# Side-chain preferences of a nanobody modelled against SecB

## The target and its site

The target is the preprotein translocase subunit SecB from a bacterium of the Terrabacteria group. Its site comprises an exposed strand edge, an adjoining hydrophobic surface and the C-terminal region.

Target sequence: MDKSKQPGIRFDGIILAEENFWRDYSIPKDSKIDLHFSAENHIEGKKATVEVTSYLRLIYEEKEVLKLESKFVGFFSEIEGQENMNIEDYIKNNSVALIFPYIREHIHMITAKSGIKPIMLPPINLRAMLNTEKDKPVVK

Starting nanobody (VHH) sequence: QLQLVESGGGLVQAGGSMRLSCAASRNYVLFFMGWHRQAPGKQRELVAKILMDLTEYADSVKGRFTISRDNTKNTVYLQMNSLKVEDTAVYYCAAWSIYSDKRYWGQGTQVTVSS

Predicted starting complex, target first:
């Protein structure tokens, strides 16, 4: 992140708004992780809310054996008297990165509590992730 | 489950342009979306991919194709300019999480470039 400019946006807080969790009583060690995130932004004047929902599943032989769906809502506002970036551009470019650590810790905590090997998501490095998946043929 | 629906394919003359669209059933973040293509008798190859605002292209299409995303419509686009006969293929939209091995595929749309 380029720190030559400071955003005039405050991260006001975050809540866990919804959660759905279940697991099979037996989860094989070779279960595959299927993890997705969705987001919805709501901008009104100088304030914004960002809803990020994580969808974690463990899959064994095409059968779902664990589901954890968690919706986090982050709150943001423009700081009066500061300029550099409007709230819409800031949210588009930064909000997921600010919310992700809470999602990461939540997934780790819930999987640990549920009696499986805890899932710890690595930090996000988008540039590195883009470069490691170059140009391989993909079999359907 | 994520569903992808392509549109916009068809027949076009060499040198022409065409825009493909891929509508996703959900607005996933931290999710690669991209286009692959498969010509008859060839393996499916990546054409372009996008992760947030970052893009990457196959060398054969750099400068001619542009991938973009409209998150308000959960749609990704492939603008194909200066089309060549060798661009003829079935184009597949794909999506995959940075944390998952599974790729989701559209049904494919035929692009035919005539000389």
């Amino acid at each position: 992140m380029d720190k030559s400019k400071q955003p005039g946006i405050r991260f006001d807080g975050i809540i866990l708004a919804e959660e759905n969790f279940w697991r099979d009583y037996s989860i094989p060690k070779d279960s595959k992780i299927d993890l997705h995130f969705s987001a919805e932004n709501h901008i009104e004047g100088k304030k914004a809310t960002v809803e990020v929902t994580s969808y974690l599943r463990l899959i064994y032989e095409e059968k779902e054996v664990l589901k954890l769906e968690s919706k986090f809502v982050g709150f943001f506002s423009e700081i009066e008297g500061q300029e550099n970036m409007n709230i819409e551009d800031y949210i588009k470019n930064n909000s997921v990165a600010l919310i992700f650590p809470y999602i990461r810790e939540h997934i780790h905590m819930i999987t640990a509590k549920s009696g499986i090997k805890p899932i710890m998501l690595p930090p996000i490095n988008l540039r590195a992730m883009l470069n490691t998946e170059k140009d391989k043929p993909v079999v359907k | 489950q994520l569903q992808l629906v392509e549109s916009g394919g068809g027949l076009v003359q060499a040198g022409g342009s065409m825009r493909l669209s891929c509508a996703a059933s959900r607005n996933y973040v931290l999710f690669f979306m991209g286009w692959h293509r498969q010509a008859p008798g060839k393996q499916r190859e990546l054409v372009a991919k996008i992760l947030m605002d970052l893009t990457e292209y196959a060398d054969s299409v750099k400068g001619r194709f542009t991938i973009s995303r409209d998150n308000t419509k959960n749609t990704v686009y492939l603008q194909m300019n200066s089309l060549k006969v060798e661009d003829t293929a079935v184009y597949y939209c794909a999506a995959w999480s940075i944390y998952s091995d599974k790729r989701y595929w559209g049904q494919g749309t035929q692009v035919t470039v005539s000389s």

Numbering is sequential along each chain and follows no antibody scheme. All structures and changes in binding are computed, and none is measured experimentally.

In the starting complex, binder N27 and V29 in CDR1 pair with the backbone of target A39 and F37. Binder L30 and the CDR3 residue Y99 meet target F37 and F100, while CDR2 lies against target L126 and L130. Each variant is made from, and compared with, the best design so far.

## The C-terminal region and the strand face

K49N with E56G, both in CDR2, leaves the nanobody an about equally good predicted binder. Position 49 still touches target L130 but loses its hydrogen bond to that backbone. Glycine removes a negative charge near target D135, along with most of position 56's contact with target L130, and binder D59 gains a salt bridge to target K134. These changes may offset one another, and neither mutation is kept.

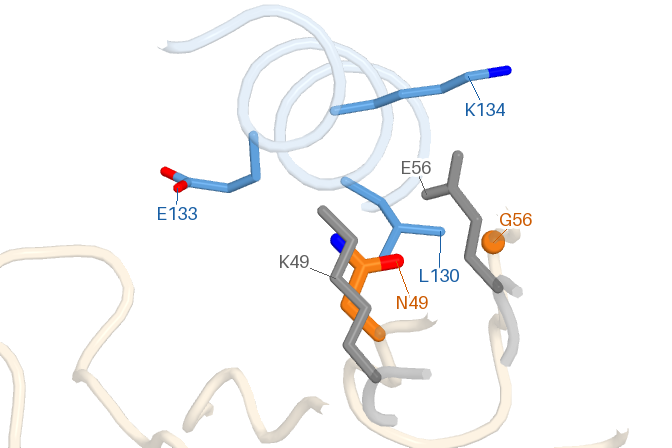
K49N and E56G near target L130, E133 and K134, with old side chains in gray, new ones in orange and target residues in blue. Throughout, dashed lines are the polar contacts of just the one model drawn; the discussion ignores those that don't recur across predictions.

As a result of F31M in CDR1, predicted affinity rises greatly. Methionine lies against target H36, as phenylalanine does. Elsewhere, binder W96 and D101 gain hydrogen bonds to target D135 and the I33 backbone, while binder N27 loses its bonds to target A39. A flexible side chain may let the loops settle better, although the local contact does not explain so large a gain. This variant becomes the best design so far.

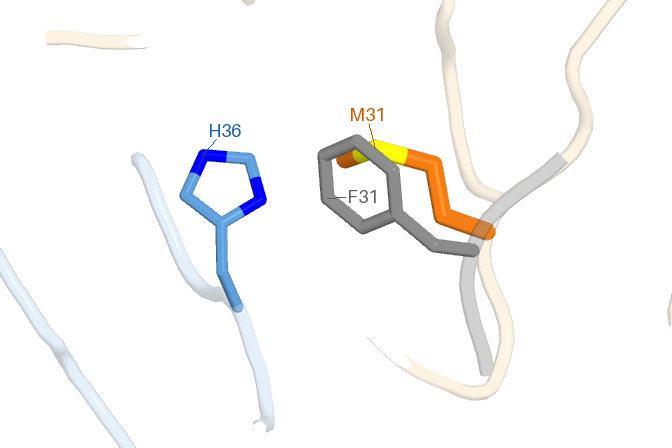
F31M beside target H36.

## The hydrophobic surface and the adjoining strand

With F32V in CDR1 and Y99F in CDR3, predicted binding is level with the best design so far. Valine keeps contact with target L130 but not M129. Phenylalanine retains the tyrosine's contacts with target L35, F37, F100, L121 and P122 and adds M129, but cannot hydrogen-bond to the P122 backbone. The hydroxyl thus appears dispensable in this pairing, which is not carried forward.

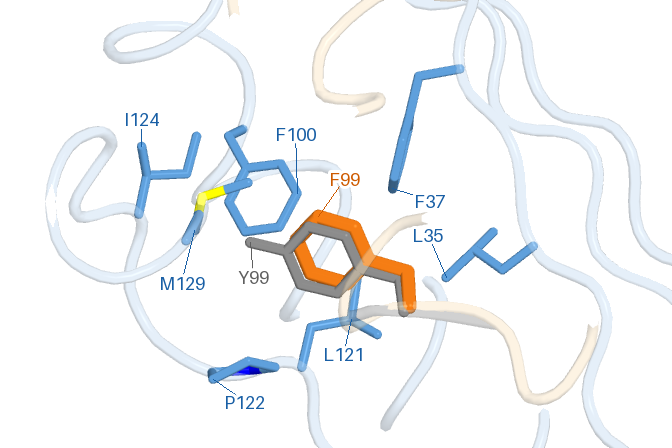
Y99F among target L35, F37, F100, L121, P122 and M129.

For Y99D with S100T in CDR3, the result is that predicted binding deteriorates sharply. The variant cannot be placed reliably, so its contacts are unknown. A likely cause is the exchange of a ring in hydrophobic surroundings for a short carboxylate that is costly to bury. Replacing binder S100, which bonds to the backbone of target L35, may also contribute.

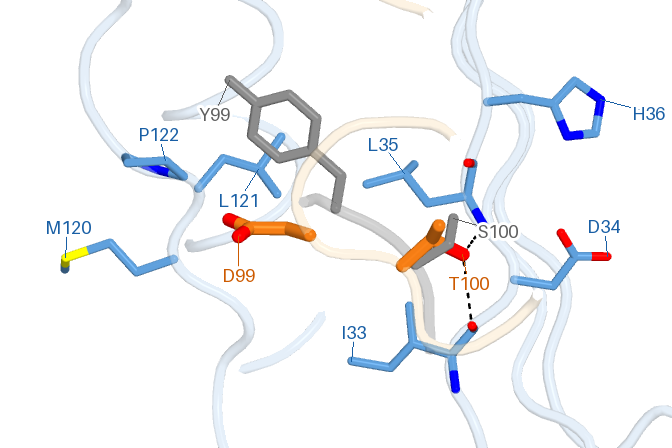
Y99D and S100T with target I33 to H36 and M120 to P122.

Owing to F32E and S100G, the complex is predicted to weaken. Glutamate loses the phenylalanine's contact with target M129 and brings a like charge close to target D135. Glycine gives up the serine's hydrogen bond to the target L35 backbone and only grazes the strand. Charge repulsion and a looser CDR3 are both plausible causes.

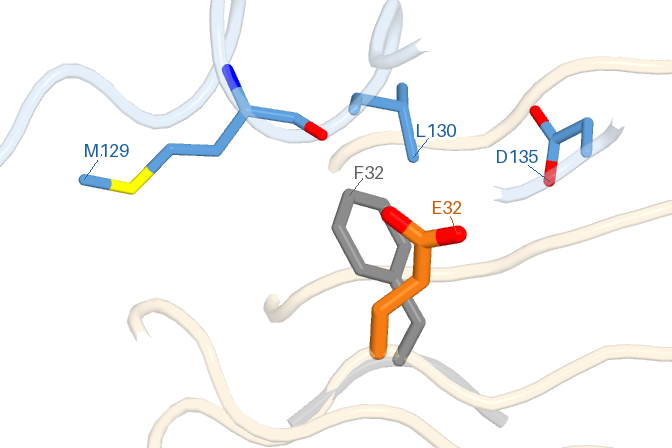
F32E near target M129, L130 and D135.

S100Q alone leaves the nanobody about as good a binder in the prediction. The serine's hydrogen bonds to target L35 and K134 give way to glutamine contacts with target D34 and H36. Those bonds therefore seem replaceable, perhaps because the longer side chain covers more of the strand. The best design so far retains serine.

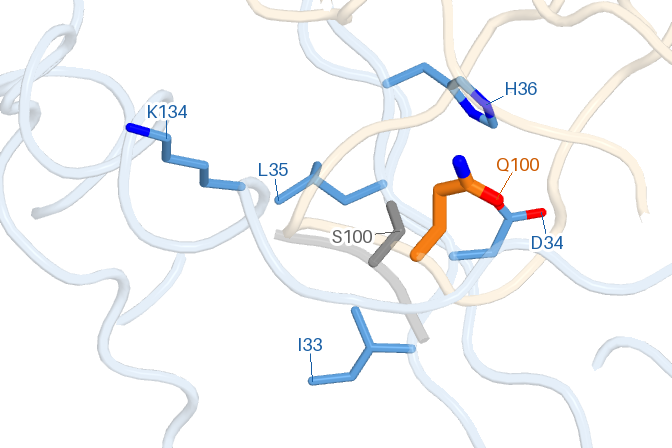
S100Q alongside target I33 to H36 and K134.

As a result of L30K and M31H in CDR1, much predicted affinity is lost, and no dependable binding geometry emerges. The original leucine sits among target F37, V96, F100 and I124, which offer nothing to compensate a buried lysine charge. That mismatch is a likely cause, but it cannot be separated from the loss of the methionine against target H36.

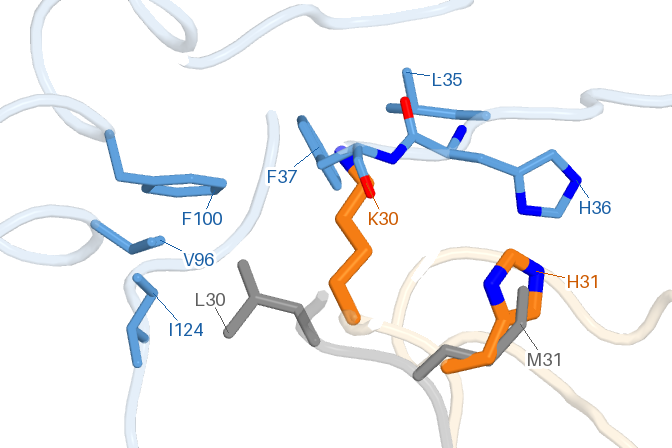
L30K and M31H superimposed on the earlier design's pose, with target H36, F37, V96, F100 and I124.

## The CDR2 and CDR3 contacts

With L54F in CDR2 and D101N in CDR3, predicted binding falls far below the best design so far. Phenylalanine still meets target L126 and L130 but loses R127. Whereas aspartate rests against target K32 and hydrogen-bonds to the I33 backbone, asparagine scarcely reaches either. The carboxylate may help secure this end of the strand, although the bulkier ring at binder position 54 could also be responsible.

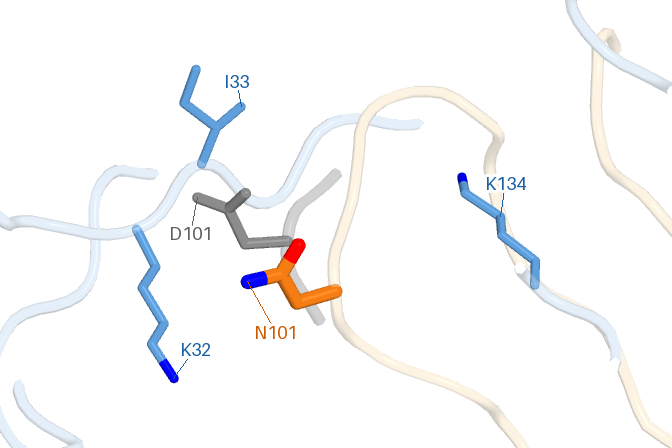
D101N near target K32, I33 and K134.

For W96Y with Y104H in CDR3, the prediction is that binding deteriorates. Tyrosine at position 96 preserves the tryptophan's contact with target K134 and its hydrogen bond to target D135. Histidine at position 104 loses the hydrogen bonds to target D34 and H36 and only brushes them. Its shorter reach is the more apparent explanation, but neither mutation is tested alone.

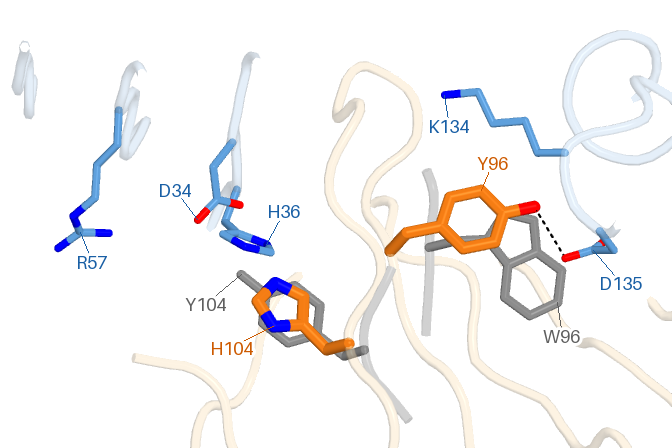
W96Y and Y104H with target D34, H36, R57, K134 and D135.

Owing to Y99W and K102I in CDR3, the modelled complex strengthens. Tryptophan covers the same hydrophobic residues as tyrosine and adds target M129, while giving up the bond to the target P122 backbone. Isoleucine removes a positive charge near target R57 and rests against target D34. Binder N27 also regains its backbone pairing with target A39. Either broader packing or reduced repulsion could account for the gain, and both mutations are carried forward.

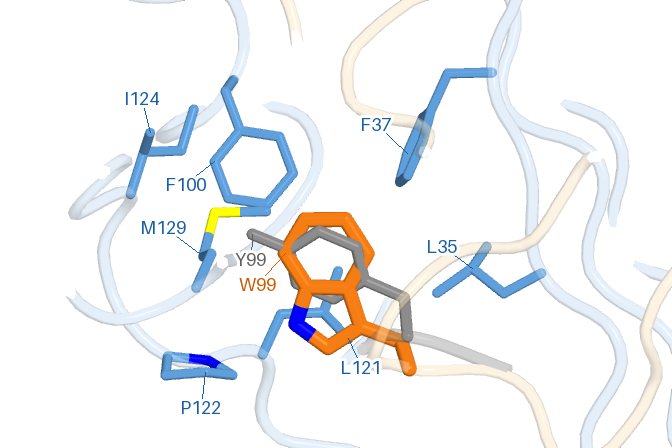
Y99W among target L35, F37, F100, L121, P122 and M129.

W99L leaves predicted binding strength about the same. Leucine keeps target L35, L121 and P122 but no longer reaches F37, F100 or M129, while neighbouring binder S100 gains a hydrogen bond to the target I33 backbone. The full bulk of tryptophan appears unnecessary here, though it remains in the best design so far.

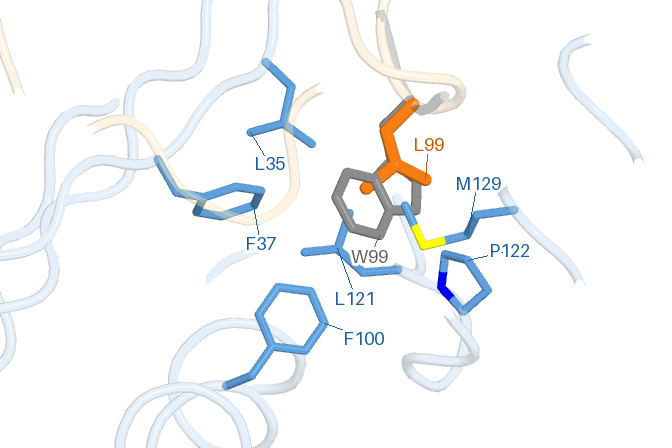
W99L with target L35, F37, F100, L121, P122 and M129.

## The flanks of the site and its centre

As a result of R26I in CDR1, predicted affinity declines. Both side chains touch target S38, so the direct contact does not explain the loss. Binder L2, Y28 and Y104 lose interactions with target H36, S38 and R57, respectively, suggesting that the branched isoleucine alters how the binder sits along the strand.

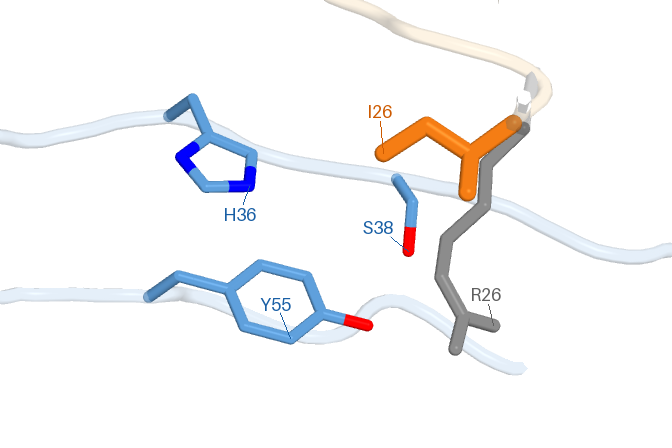
R26I near target H36, S38 and Y55.

With K49R in CDR2 and S100N in CDR3, predicted binding is down relative to the best design so far. Arginine keeps the salt bridge to target E133 and adds packing and a hydrogen bond at target L130. Asparagine keeps the bond to the target L35 backbone and also lies against that residue. The contacts do not account for the decline, and they show that added interactions need not mean a better design.

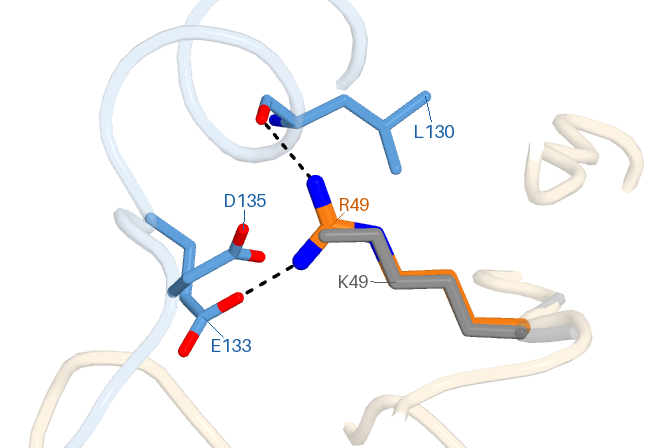
K49R beside target L130, E133 and D135.

For Y28H in CDR1, the outcome is poorer predicted binding. Tyrosine lies across target H36 and S38, whose side chains project from the same face of the strand. Histidine makes only glancing contact with target H36 and F37, and binder L2 also loses touch with target H36. The smaller, more polar ring probably covers this face less well.

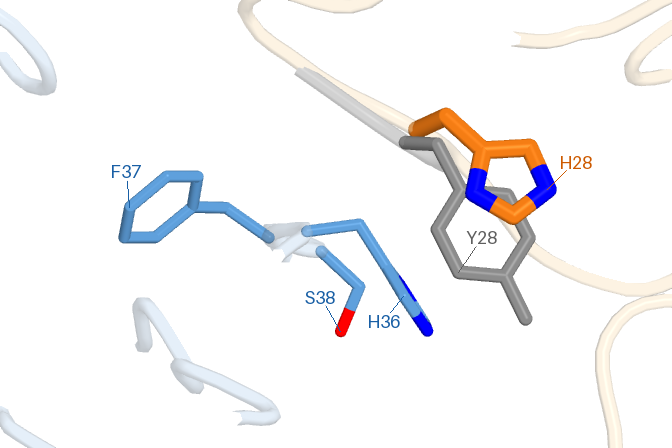
Y28H alongside target H36, F37 and S38.

Owing to L51K in CDR2 and W99Y in CDR3, the complex is predicted to strengthen. Leucine touches target L126 and M129, whereas lysine has no persistent partner. The restored tyrosine gives up target M129 but recovers the hydrogen bond to the target P122 backbone. Binder I98 also gains contact with target P122, and binder K49 with target D135. A polar anchor beside the hydrophobic surface may help, but an indirect effect of the lysine cannot be excluded. Both mutations enter the best design so far.

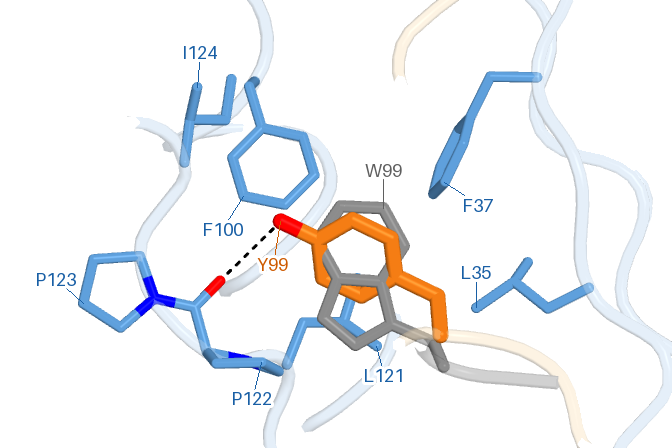
W99Y among target L35, F37, F100 and L121 to I124.

N27L in CDR1 with I102D in CDR3 leaves the nanobody a weaker predicted binder. Leucine preserves the main-chain pairing with target A39 but lacks the amide that also bonds to that backbone. Aspartate forms a salt bridge with target K32 but loses the isoleucine's contact with target D34, and binder S100 loses its bond to target I33. The new ion pair apparently fails to repay these losses.

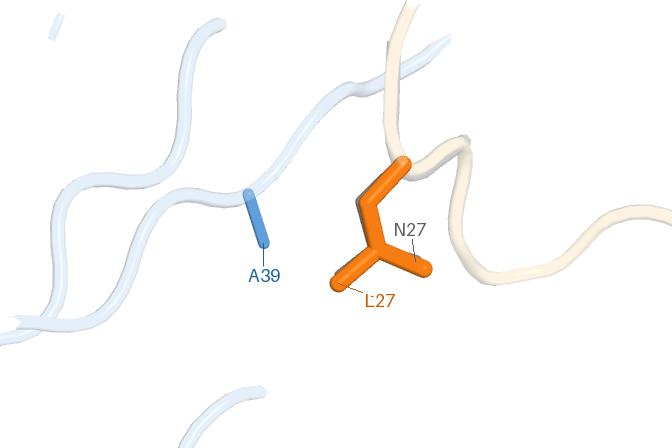
N27L beside target A39.

As a result of Y99M, predicted affinity decreases. Methionine keeps target L121 and P122 and reaches I119, but loses L35, F37, F100 and the hydrogen bond to the P122 backbone. Hydrophobicity alone thus seems insufficient. Contact with target L35 may matter, since phenylalanine, tryptophan and leucine all retain it, albeit in different backgrounds.

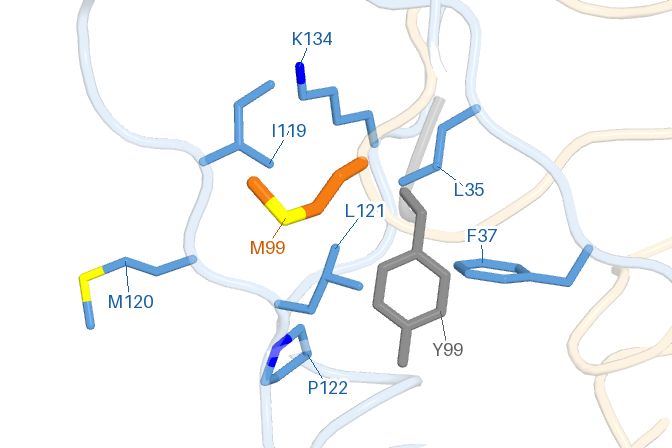
Y99M with target L35, F37, I119 to P122 and K134.

With Y28V on the binder, predicted binding drops far below the best design so far. Valine makes no lasting contact where tyrosine spans target H36 and S38. The nanobody shifts on the target, and binder N27 loses its backbone pairing with target A39. Together with Y28H, this suggests that a large ring here helps hold CDR1 in register with the strand.

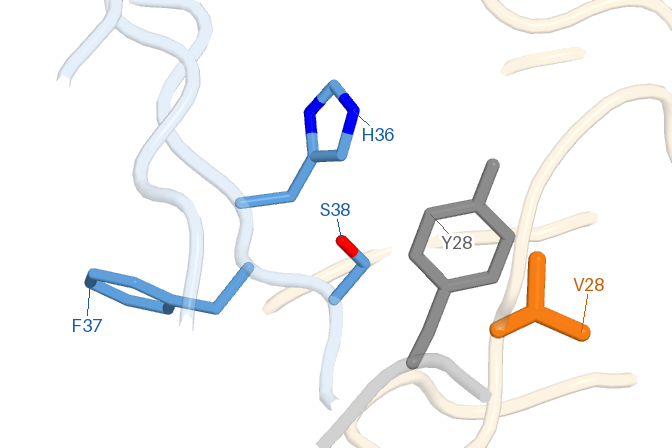
Y28V with target H36, F37 and S38.

## The interface as a whole

The best design overall is the variant produced by L51K and W99Y. It differs from the start by F31M, L51K and K102I, with position 99 returned to tyrosine. Its predicted binding is far better than that of the start, and its interface is modelled with confidence.

Final sequence: QLQLVESGGGLVQAGGSMRLSCAASRNYVLMFMGWHRQAPGKQRELVAKIKMDLTEYADSVKGRFTISRDNTKNTVYLQMNSLKVEDTAVYYCAAWSIYSDIRYWGQGTQVTVSS

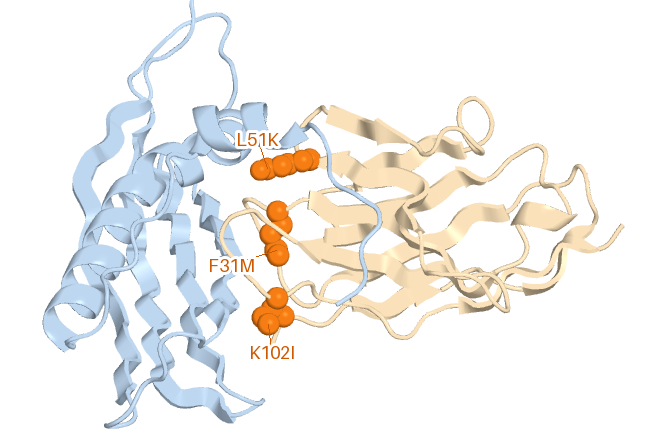
The whole final complex, with the target in pale blue, the binder in pale orange and side chains that differ from the start as orange spheres.

The predictions favor a binder that hydrogen-bonds along the target strand from I33 to A39 and covers the hydrophobic surface beside it. Binder N27, V29, S100 and D101 supply the bonds to that backbone, although glutamine is tolerated at position 100. On the strand face, the preferred binder side chains are a large aromatic at 28, methionine over phenylalanine at 31, and probably a tyrosine at 104 that reaches target D34 and H36. The hydrophobic surface suits leucine at binder position 30 and an aromatic residue or leucine at 99, where tyrosine also bonds to target P122. Isoleucine at binder position 102 and lysine at 51 belong to favored combinations, but their separate contributions are unresolved.

The predictions disfavor smaller side chains at binder position 28, isoleucine at 26 and methionine at 99. Less directly, the paired mutations argue against burying a charge at binder position 30 or 99, placing an acid at binder position 32 near target D135, or giving up the side-chain hydrogen bonds of binder N27, D101 and Y104.